Interviewer: We have a bacterial cytosolic protein, possibly just one domain of it, and an 85-residue minibinder.

Target: MTIGSHSHTNTKQIANRLSKIEGHVRSIKEMVLSERDCSEILIQIAAVQSALQKTGKVILEEHLEHCIVEAIREHDQKEPLDKFKDALAKFIR

Starting design: DDADEEDELLQNIADTLERVFDKIIKYAEKRRGTRIFDLLRELFRDIIEIAERLYDRYKDSNSPGARRLRRVVRNARRAYRRAFD

The two are predicted to dock like this:
């Protein structure tokens, strides 16, 4: 996460999303320990995967904005945009 | 079902790419005639290439996510020509 005028608000939002995911994963662990049906457990794992993907989307959108602003501040440097490209490629692969 | 879960992830990826493309254009339009405009054009093109590799992986699929990805890539190519050519 980057530090700036919007990063505190977005950091808290992203952290809240991750806290909910953390609790969901803990619930899945409890389902395994109580020997719940595997189909039920896999449905919950898929929900966690979806929530993580949506969290990653928010992070990437903020990261793009930061990288563009940084590129402009550094006299139109390419490096911040290359960093964004690498992060995006890893996220969608 | 695993196919439905994979498709939901693919739709989320397609949505992410669409928002990334839109945001790049928004910044680029404010900066015409500058070096950052040219850099954003290059970034946009590079992301299309990344998205096309993902598109190729799903080219034989008729799932909603695969169709959405194809539409996002096609629209991005069109937007590239309008914004940067």
């Amino acid at each position: 996460m980057t530090i700036g005028s919007h990063s505190h608000t977005n950091t808290k939002q992203i952290a809240n999303r991750l806290s909910k995911i953390e609790g969901h994963v803990r619930s899945i662990k409890e389902m395994v320990l109580s020997e719940r049906d595997c189909s039920e457990i896999l449905i919950q794992i898929a929900a966690v995967q979806s929530a993580l993907q949506k969290t990653g989307k928010v992070i990437l959108e903020e990261h793009l904005e930061h990288c563009i602003v940084e590129a402009i501040r550094e006299h139109d440097q390419k490096e911040p945009l290359d960093k964004f490209k690498d992060a995006l490629a890893k996220f969608i692969r | 079902d695993d196919a439905d879960e994979e498709d939901e992830l693919l739709q989320n990826i397609a949505d992410t790419l669409e928002r990334v493309f839109d945001k790049i254009i928004k910044y680029a339009e404010k900066r015409r005639g500058t070096r950052i405009f040219d850099l954003l054009r290059e970034l946009f093109r590079d992301i299309i290439e990344i998205a096309e590799r993902l598109y190729d992986r799903y080219k034989d699929s008729n799932s909603p996510g695969a169709r959405r990805l194809r539409r996002v890539v096609r629209n991005a190519r069109r937007a590239y020509r309008r914004a940067f050519d």

How does the binder sit?

Designer: Two of its helices lie against a mostly helical site. All structures and outcomes here are computed, so better and worse reflect predicted interface scores, not measured affinities.

On the binder's first helix, I13, V20 and I24 meet the target's I92, F84 and L64, while R19 forms a salt bridge with target E61. On the second, L40, L43 and I47 cover the target's I68, L81 and L88, and D46 pairs with target K85. Near the connecting loop, binder R35 and I36 hydrogen-bond to target D76. This design is our first template, the running best on which mutations are made.

Interviewer: What happens with K26R and Y27H?

Designer: The score is about level, so the template stays. Like the tyrosine, binder H27 hydrogen-bonds to target E65 and touches I68, so the smaller ring seems able to do much the same job. Neither lysine nor arginine at 26 makes a lasting contact.

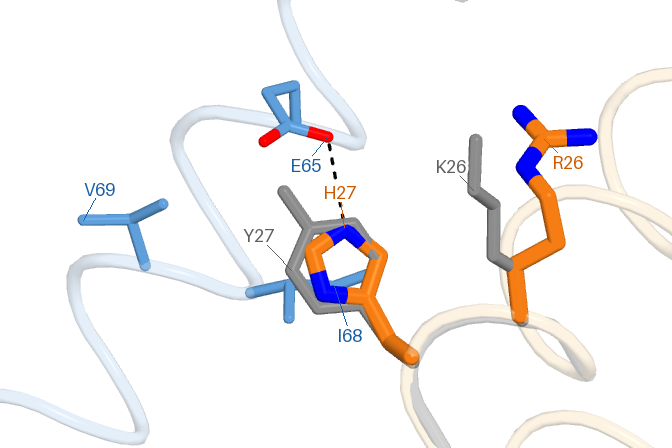
Y27H and K26R near target E65, I68 and V69, with old side chains gray, new ones orange and target residues blue. Dashes in these pictures mark polar contacts in a single prediction; some don't hold up in repeat predictions, and the text doesn't count them.

Interviewer: And T16V with L40V?

Designer: That variant is predicted to bind far worse, with no reliable placement on the target. In the template, binder T16 rests against target K57, and L40 against I68 and L81. Valine removes a hydroxyl at 16 and shortens the reach at 40; either could matter.

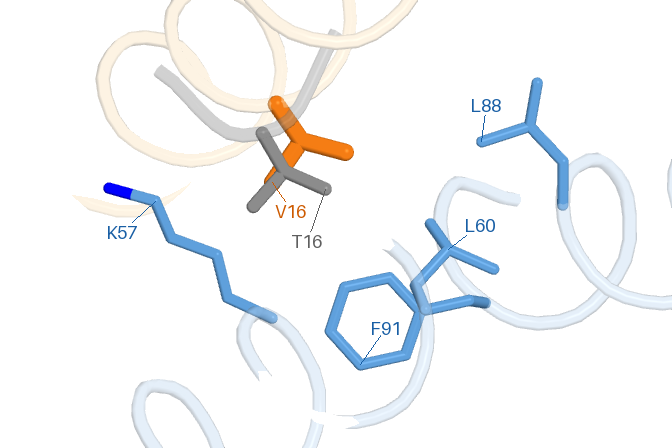
T16V with target K57, L60, L88 and F91.

Interviewer: How about L17M and R35M?

Designer: They are far inferior by the score, and the binding arrangement becomes uncertain. Binder L17 only grazes target L88 and I92, whereas R35 hydrogen-bonds to the backbone of target D76. Methionine cannot donate that bond, a possible cause, though L17M may contribute.

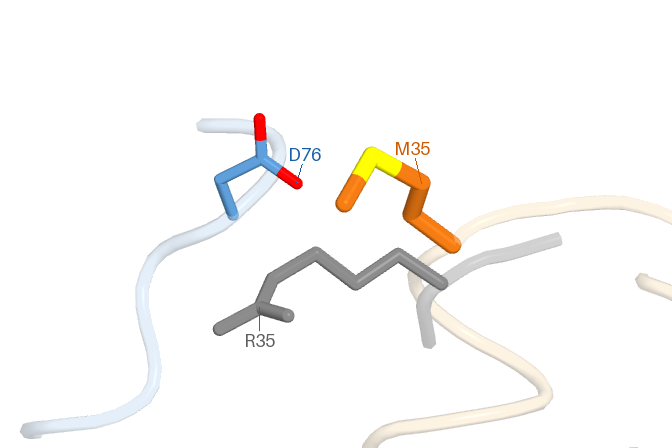
R35M beside target D76.

Interviewer: What do T16Y and I50W do?

Designer: Predicted binding is far worse, and no dependable complex emerges. Binder T16 lies against target K57, and I50 between target K85 and I92. Both become large aromatics, so crowding is plausible at either site.

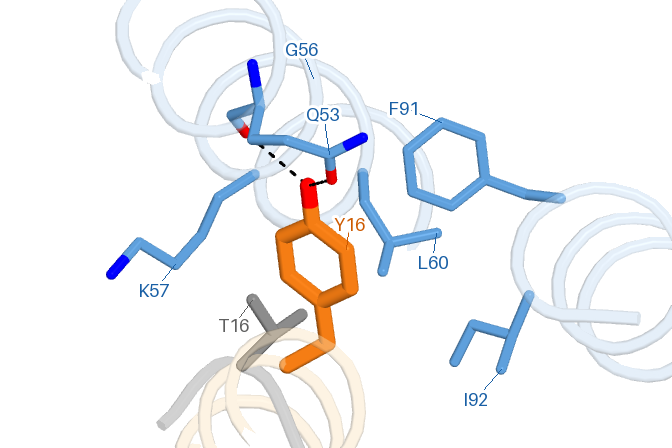
T16Y among target Q53, K57, L60, F91 and I92.

Interviewer: What about K26R with I50Q?

Designer: This variant is superior by the score and becomes the template. Where isoleucine touched target K85 and I92, binder Q50 hydrogen-bonds to the K85 backbone and rests against A89. An amide may suit this spot because it can satisfy an accessible backbone group. R26 still has no lasting partner, so the contacts point toward Q50 without isolating it.

Elsewhere, binder N12, T16 and K23 gain contacts with target K57, F91 and E65, respectively, while Y27 loses its hydrogen bond to E65.

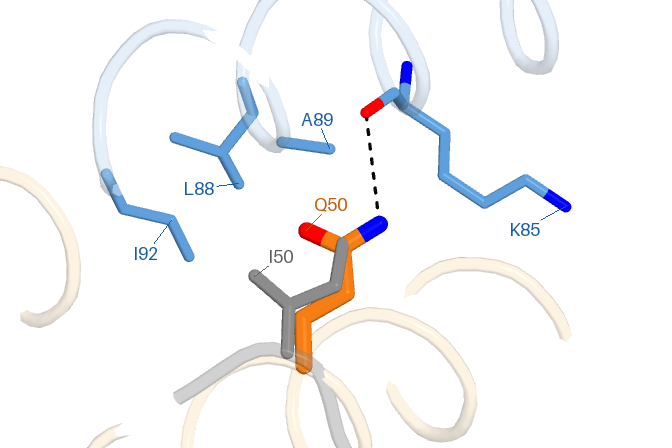
I50Q with target K85, L88, A89 and I92.

Interviewer: How do R35Y and R57Y fare?

Designer: Far worse in predicted binding, with no trustworthy docking. Binder R57 only brushes target R93, and removing that like charge might seem helpful. But tyrosine at 35 replaces the flexible arginine bonded to target D76, which may outweigh any benefit.

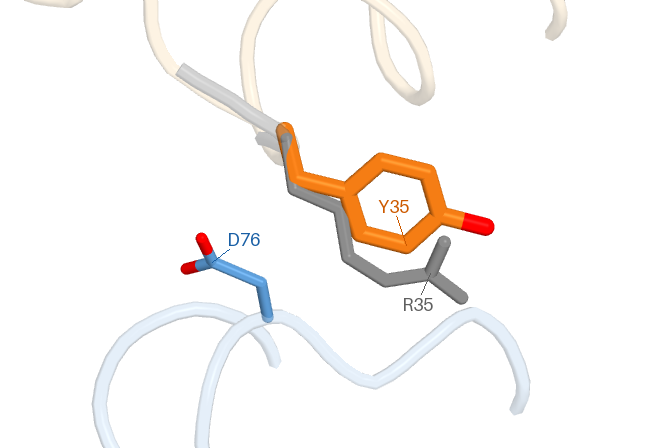
R35Y beside target D76.

Interviewer: And V20N with R35A?

Designer: The pair is predicted to bind worse. Binder V20 touches target L64 and F84; asparagine keeps only L64 and brings a polar group into a greasy patch. A35 still touches target D76, but the hydrogen bonds from both binder 35 and I36 disappear. Binder Y27 regains its bond to target E65, apparently too little to compensate.

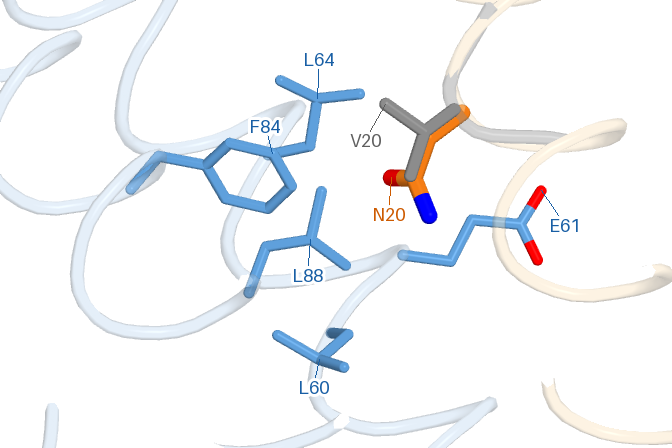
V20N among target L60, E61, L64, F84 and L88.

Interviewer: What comes of R31A and L43I?

Designer: By the score, a far inferior variant. Binder R31 leans on target I72 from the loop, and alanine loses that contact. I43 keeps leucine's partners, target L81 and K85, though its branching differs. Binder R35 also loses its bond to target D76, so the loop end may be loosening.

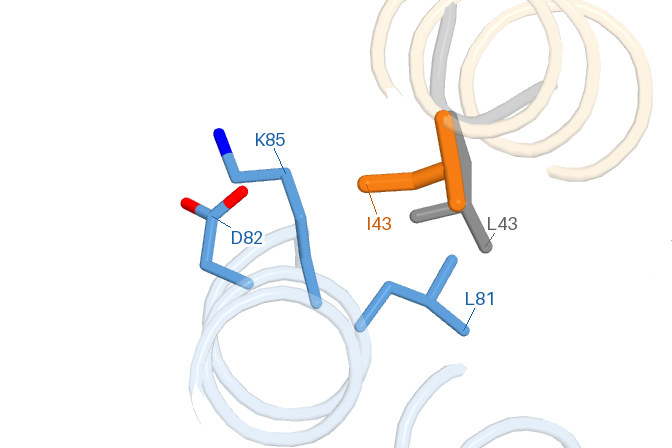
L43I with target L81, D82 and K85.

Interviewer: What about D15N and R19D?

Designer: Together they are inferior by the score. Binder 15 only skims target K57 either way. R19 pairs with target E61 while sitting near the like-charged K57. Aspartate reverses this, pairing with K57 but facing E61, and loses arginine's packing against E61. The longer, positive side chain may be the better compromise.

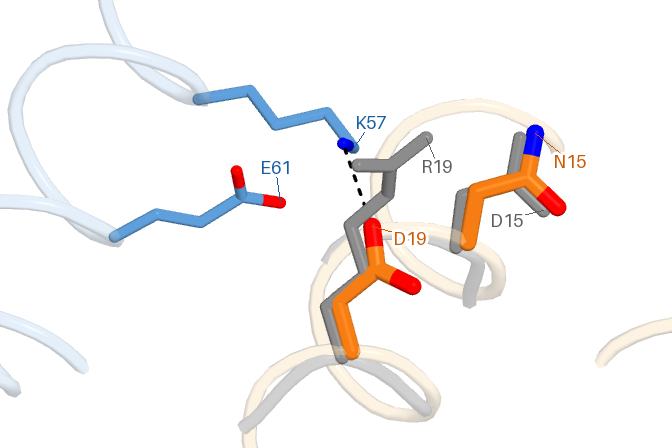
R19D and D15N near target K57 and E61.

Interviewer: And R19W with Y27K?

Designer: The variant is predicted to bind far worse, and its position is unresolved. Tryptophan cannot keep binder R19's salt bridge to target E61, and lysine removes the ring lying against target I68. Either loss could be responsible.

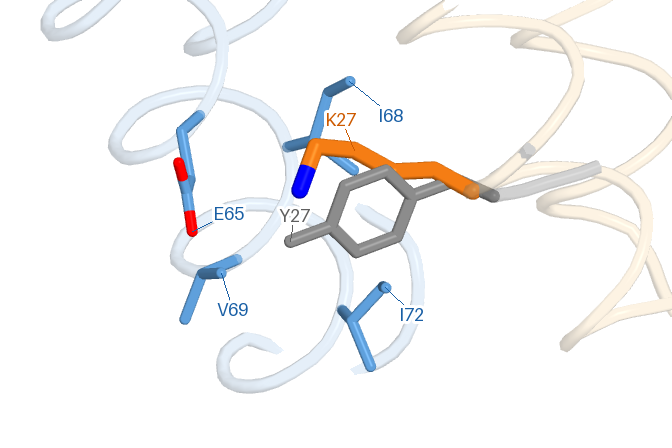
Y27K near target E65, I68, V69 and I72, with the variant laid onto the earlier design's pose.

Interviewer: What do K23H and R57W give?

Designer: A far inferior score, without a convincing complex. Binder K23 lies along target L64 and forms a salt bridge with E65. A rigid, mostly neutral histidine may fit there poorly, but the bulky tryptophan at binder 57, near target R93, is also a suspect.

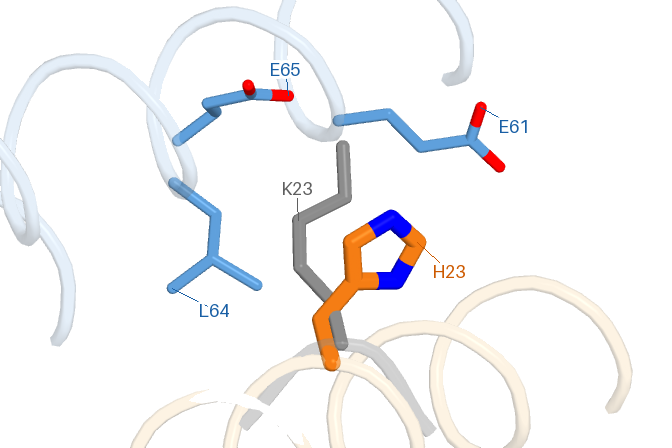
K23H with target E61, L64 and E65.

Interviewer: How about D15M and L43F?

Designer: Predicted binding is worse. Binder 15 still hardly meets target K57. F43 keeps target L81 and K85 and adds L64 and F84, yet binder I24 loses target L64 and K23 loses its packing against E65. The ring may be displacing the first helix, so extra contacts need not mean a better fit.

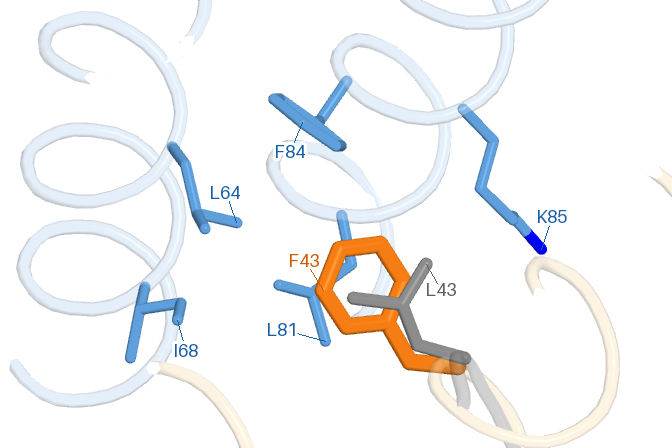
L43F among target L64, I68, L81, F84 and K85.

Interviewer: And K23N with R35Y?

Designer: This one is far inferior by the score and cannot be placed with confidence. Asparagine offers less hydrocarbon to target L64 than binder K23, and no charge for E65. R35Y again removes the arginine bonded to target D76, so the blame cannot be assigned.

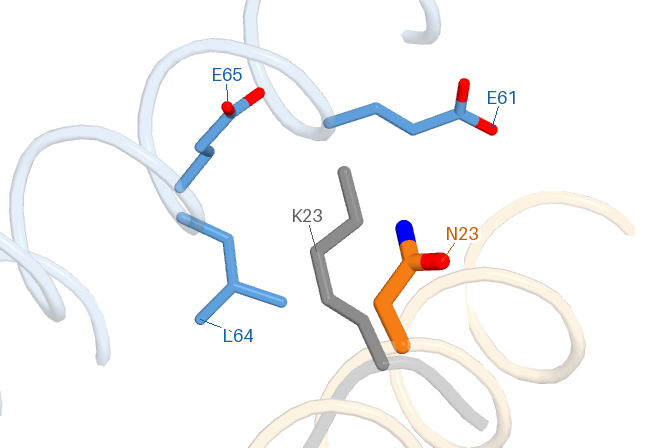
K23N with target E61, L64 and E65.

Interviewer: What happens with R31E and I47K?

Designer: They are predicted to bind far worse, leaving the docking in doubt. Binder I47 covers target L88, and lysine would put a charge on that hydrophobic surface, near target K85. Glutamate also shortens and reverses the charge of the loop residue touching target I72. Both changes could be costly.

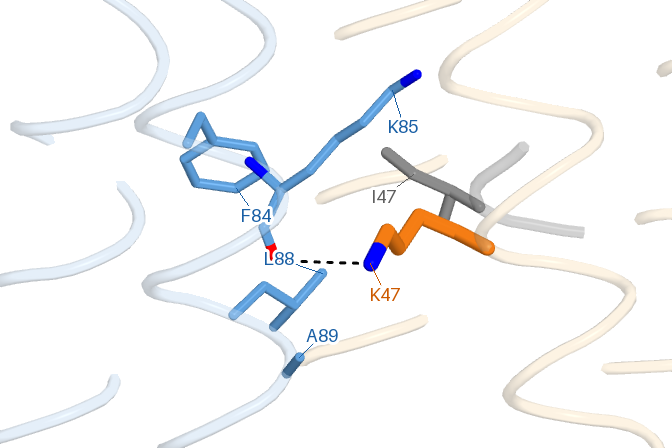
I47K among target F84, K85, L88 and A89.

Interviewer: And N12E with R35H?

Designer: The score makes this variant far inferior. Binder N12 hydrogen-bonds to the backbone of target Q53 and touches K57. Glutamate lies against Q53 and K54 without that bond, plausibly because it lacks a donor. H35 touches target D76 but loses its bond too, and binder E8 loses its bond to target S50. Polar anchors thus go at both ends.

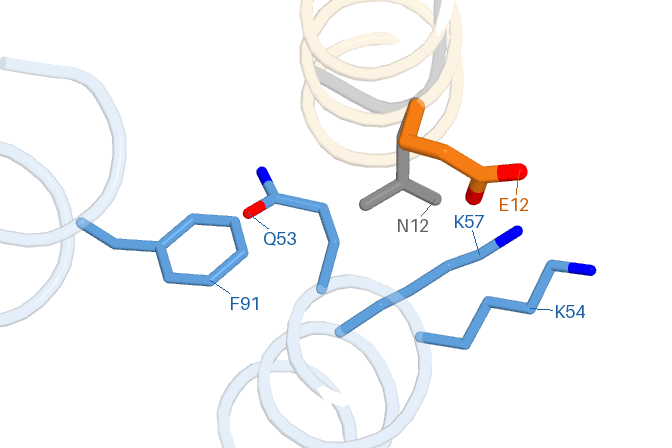
N12E with target Q53, K54, K57 and F91.

Interviewer: What about L39F and E42H?

Designer: Binding is predicted to be far worse, with no settled arrangement. Binder L39 fits against target D76 and K78, where phenylalanine may be too bulky. Binder E42 only grazes K78, but histidine removes a negative charge near that lysine.

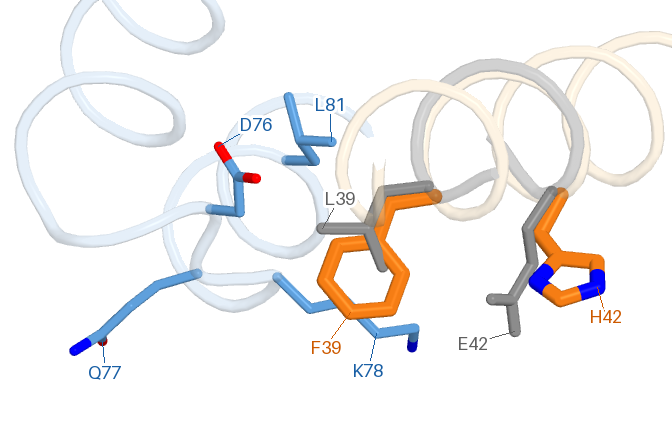
L39F and E42H near target D76, Q77, K78 and L81.

Interviewer: And K23I with Y27H?

Designer: This variant is predicted to bind better and becomes the template. Binder I23 gives up lysine's salt bridge but nestles against target E61, L64 and E65, where a compact hydrophobe can cover the leucine and the glutamates' carbon stems. H27 keeps target I68 and restores the hydrogen bond to E65, while binder R26 now forms a salt bridge with E65. Binder N12 and I24 lose target K57 and L64, respectively.

R26 and H27 together made little difference earlier, when K23 was present. Replacing the lysine may free E65 for R26, although no variant isolates K23I.

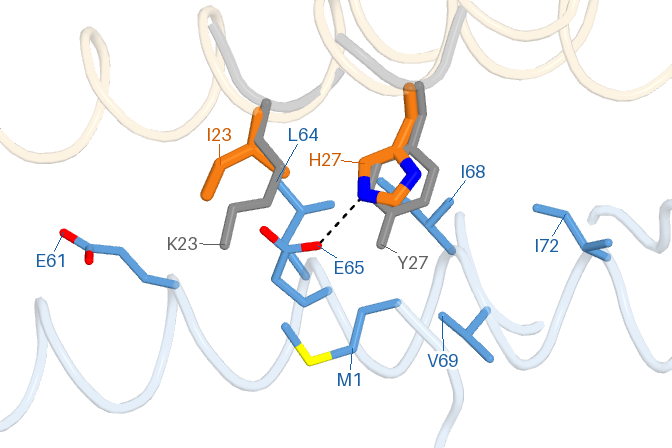
K23I and Y27H with target E61, L64, E65, I68, V69 and I72.

Interviewer: Which design is best overall?

Designer: That last template, carrying K23I, K26R, Y27H and I50Q. It is far superior to the start by the score, and its interface is confidently predicted.

Final design: DDADEEDELLQNIADTLERVFDIIIRHAEKRRGTRIFDLLRELFRDIIEQAERLYDRYKDSNSPGARRLRRVVRNARRAYRRAFD

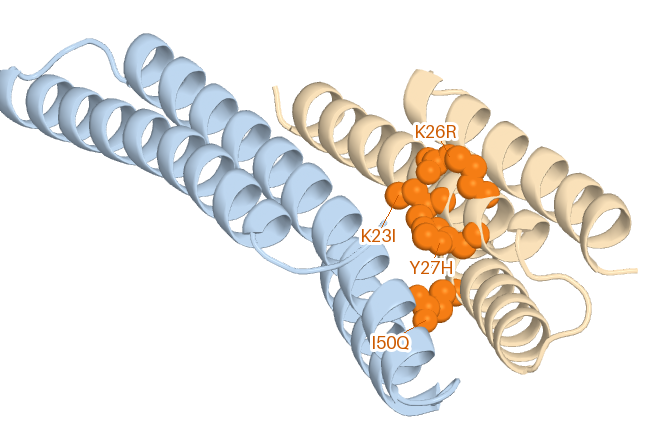
The final complex, with the target pale blue, the binder pale orange and side chains that differ from the start as orange spheres.

Interviewer: So what does this target want from a binder?

Designer: The predictions favor a core of aliphatic side chains. Binder I13, L17, V20, I23, L40, L43 and I47 cover the target's L64, I68, L81, F84, L88 and I92, with T16 against target F91 and L39 beside target K78.

Around that core, they favor well-placed polar partners. Binder R26 and H27 share target E65, while E42 and D46 pair with target K78 and K85. At one end, binder E8 and N12 hydrogen-bond to target S50 and Q53. At the other, binder R31 rests on target I72, and R35 and I36 bond to target D76. Glutamine appears to suit binder 50, beside target A89, although its backbone bond is absent from the final model.

Every variant replacing binder R35 or R19 is inferior by the score. So are those putting polar or charged residues at binder 20 or 47, or large rings at 16, 39, 43, 50 or 57. Because mutations come in pairs, these are cautions about combinations, but the predictions favor keeping those arginines and avoiding buried charge and excess bulk.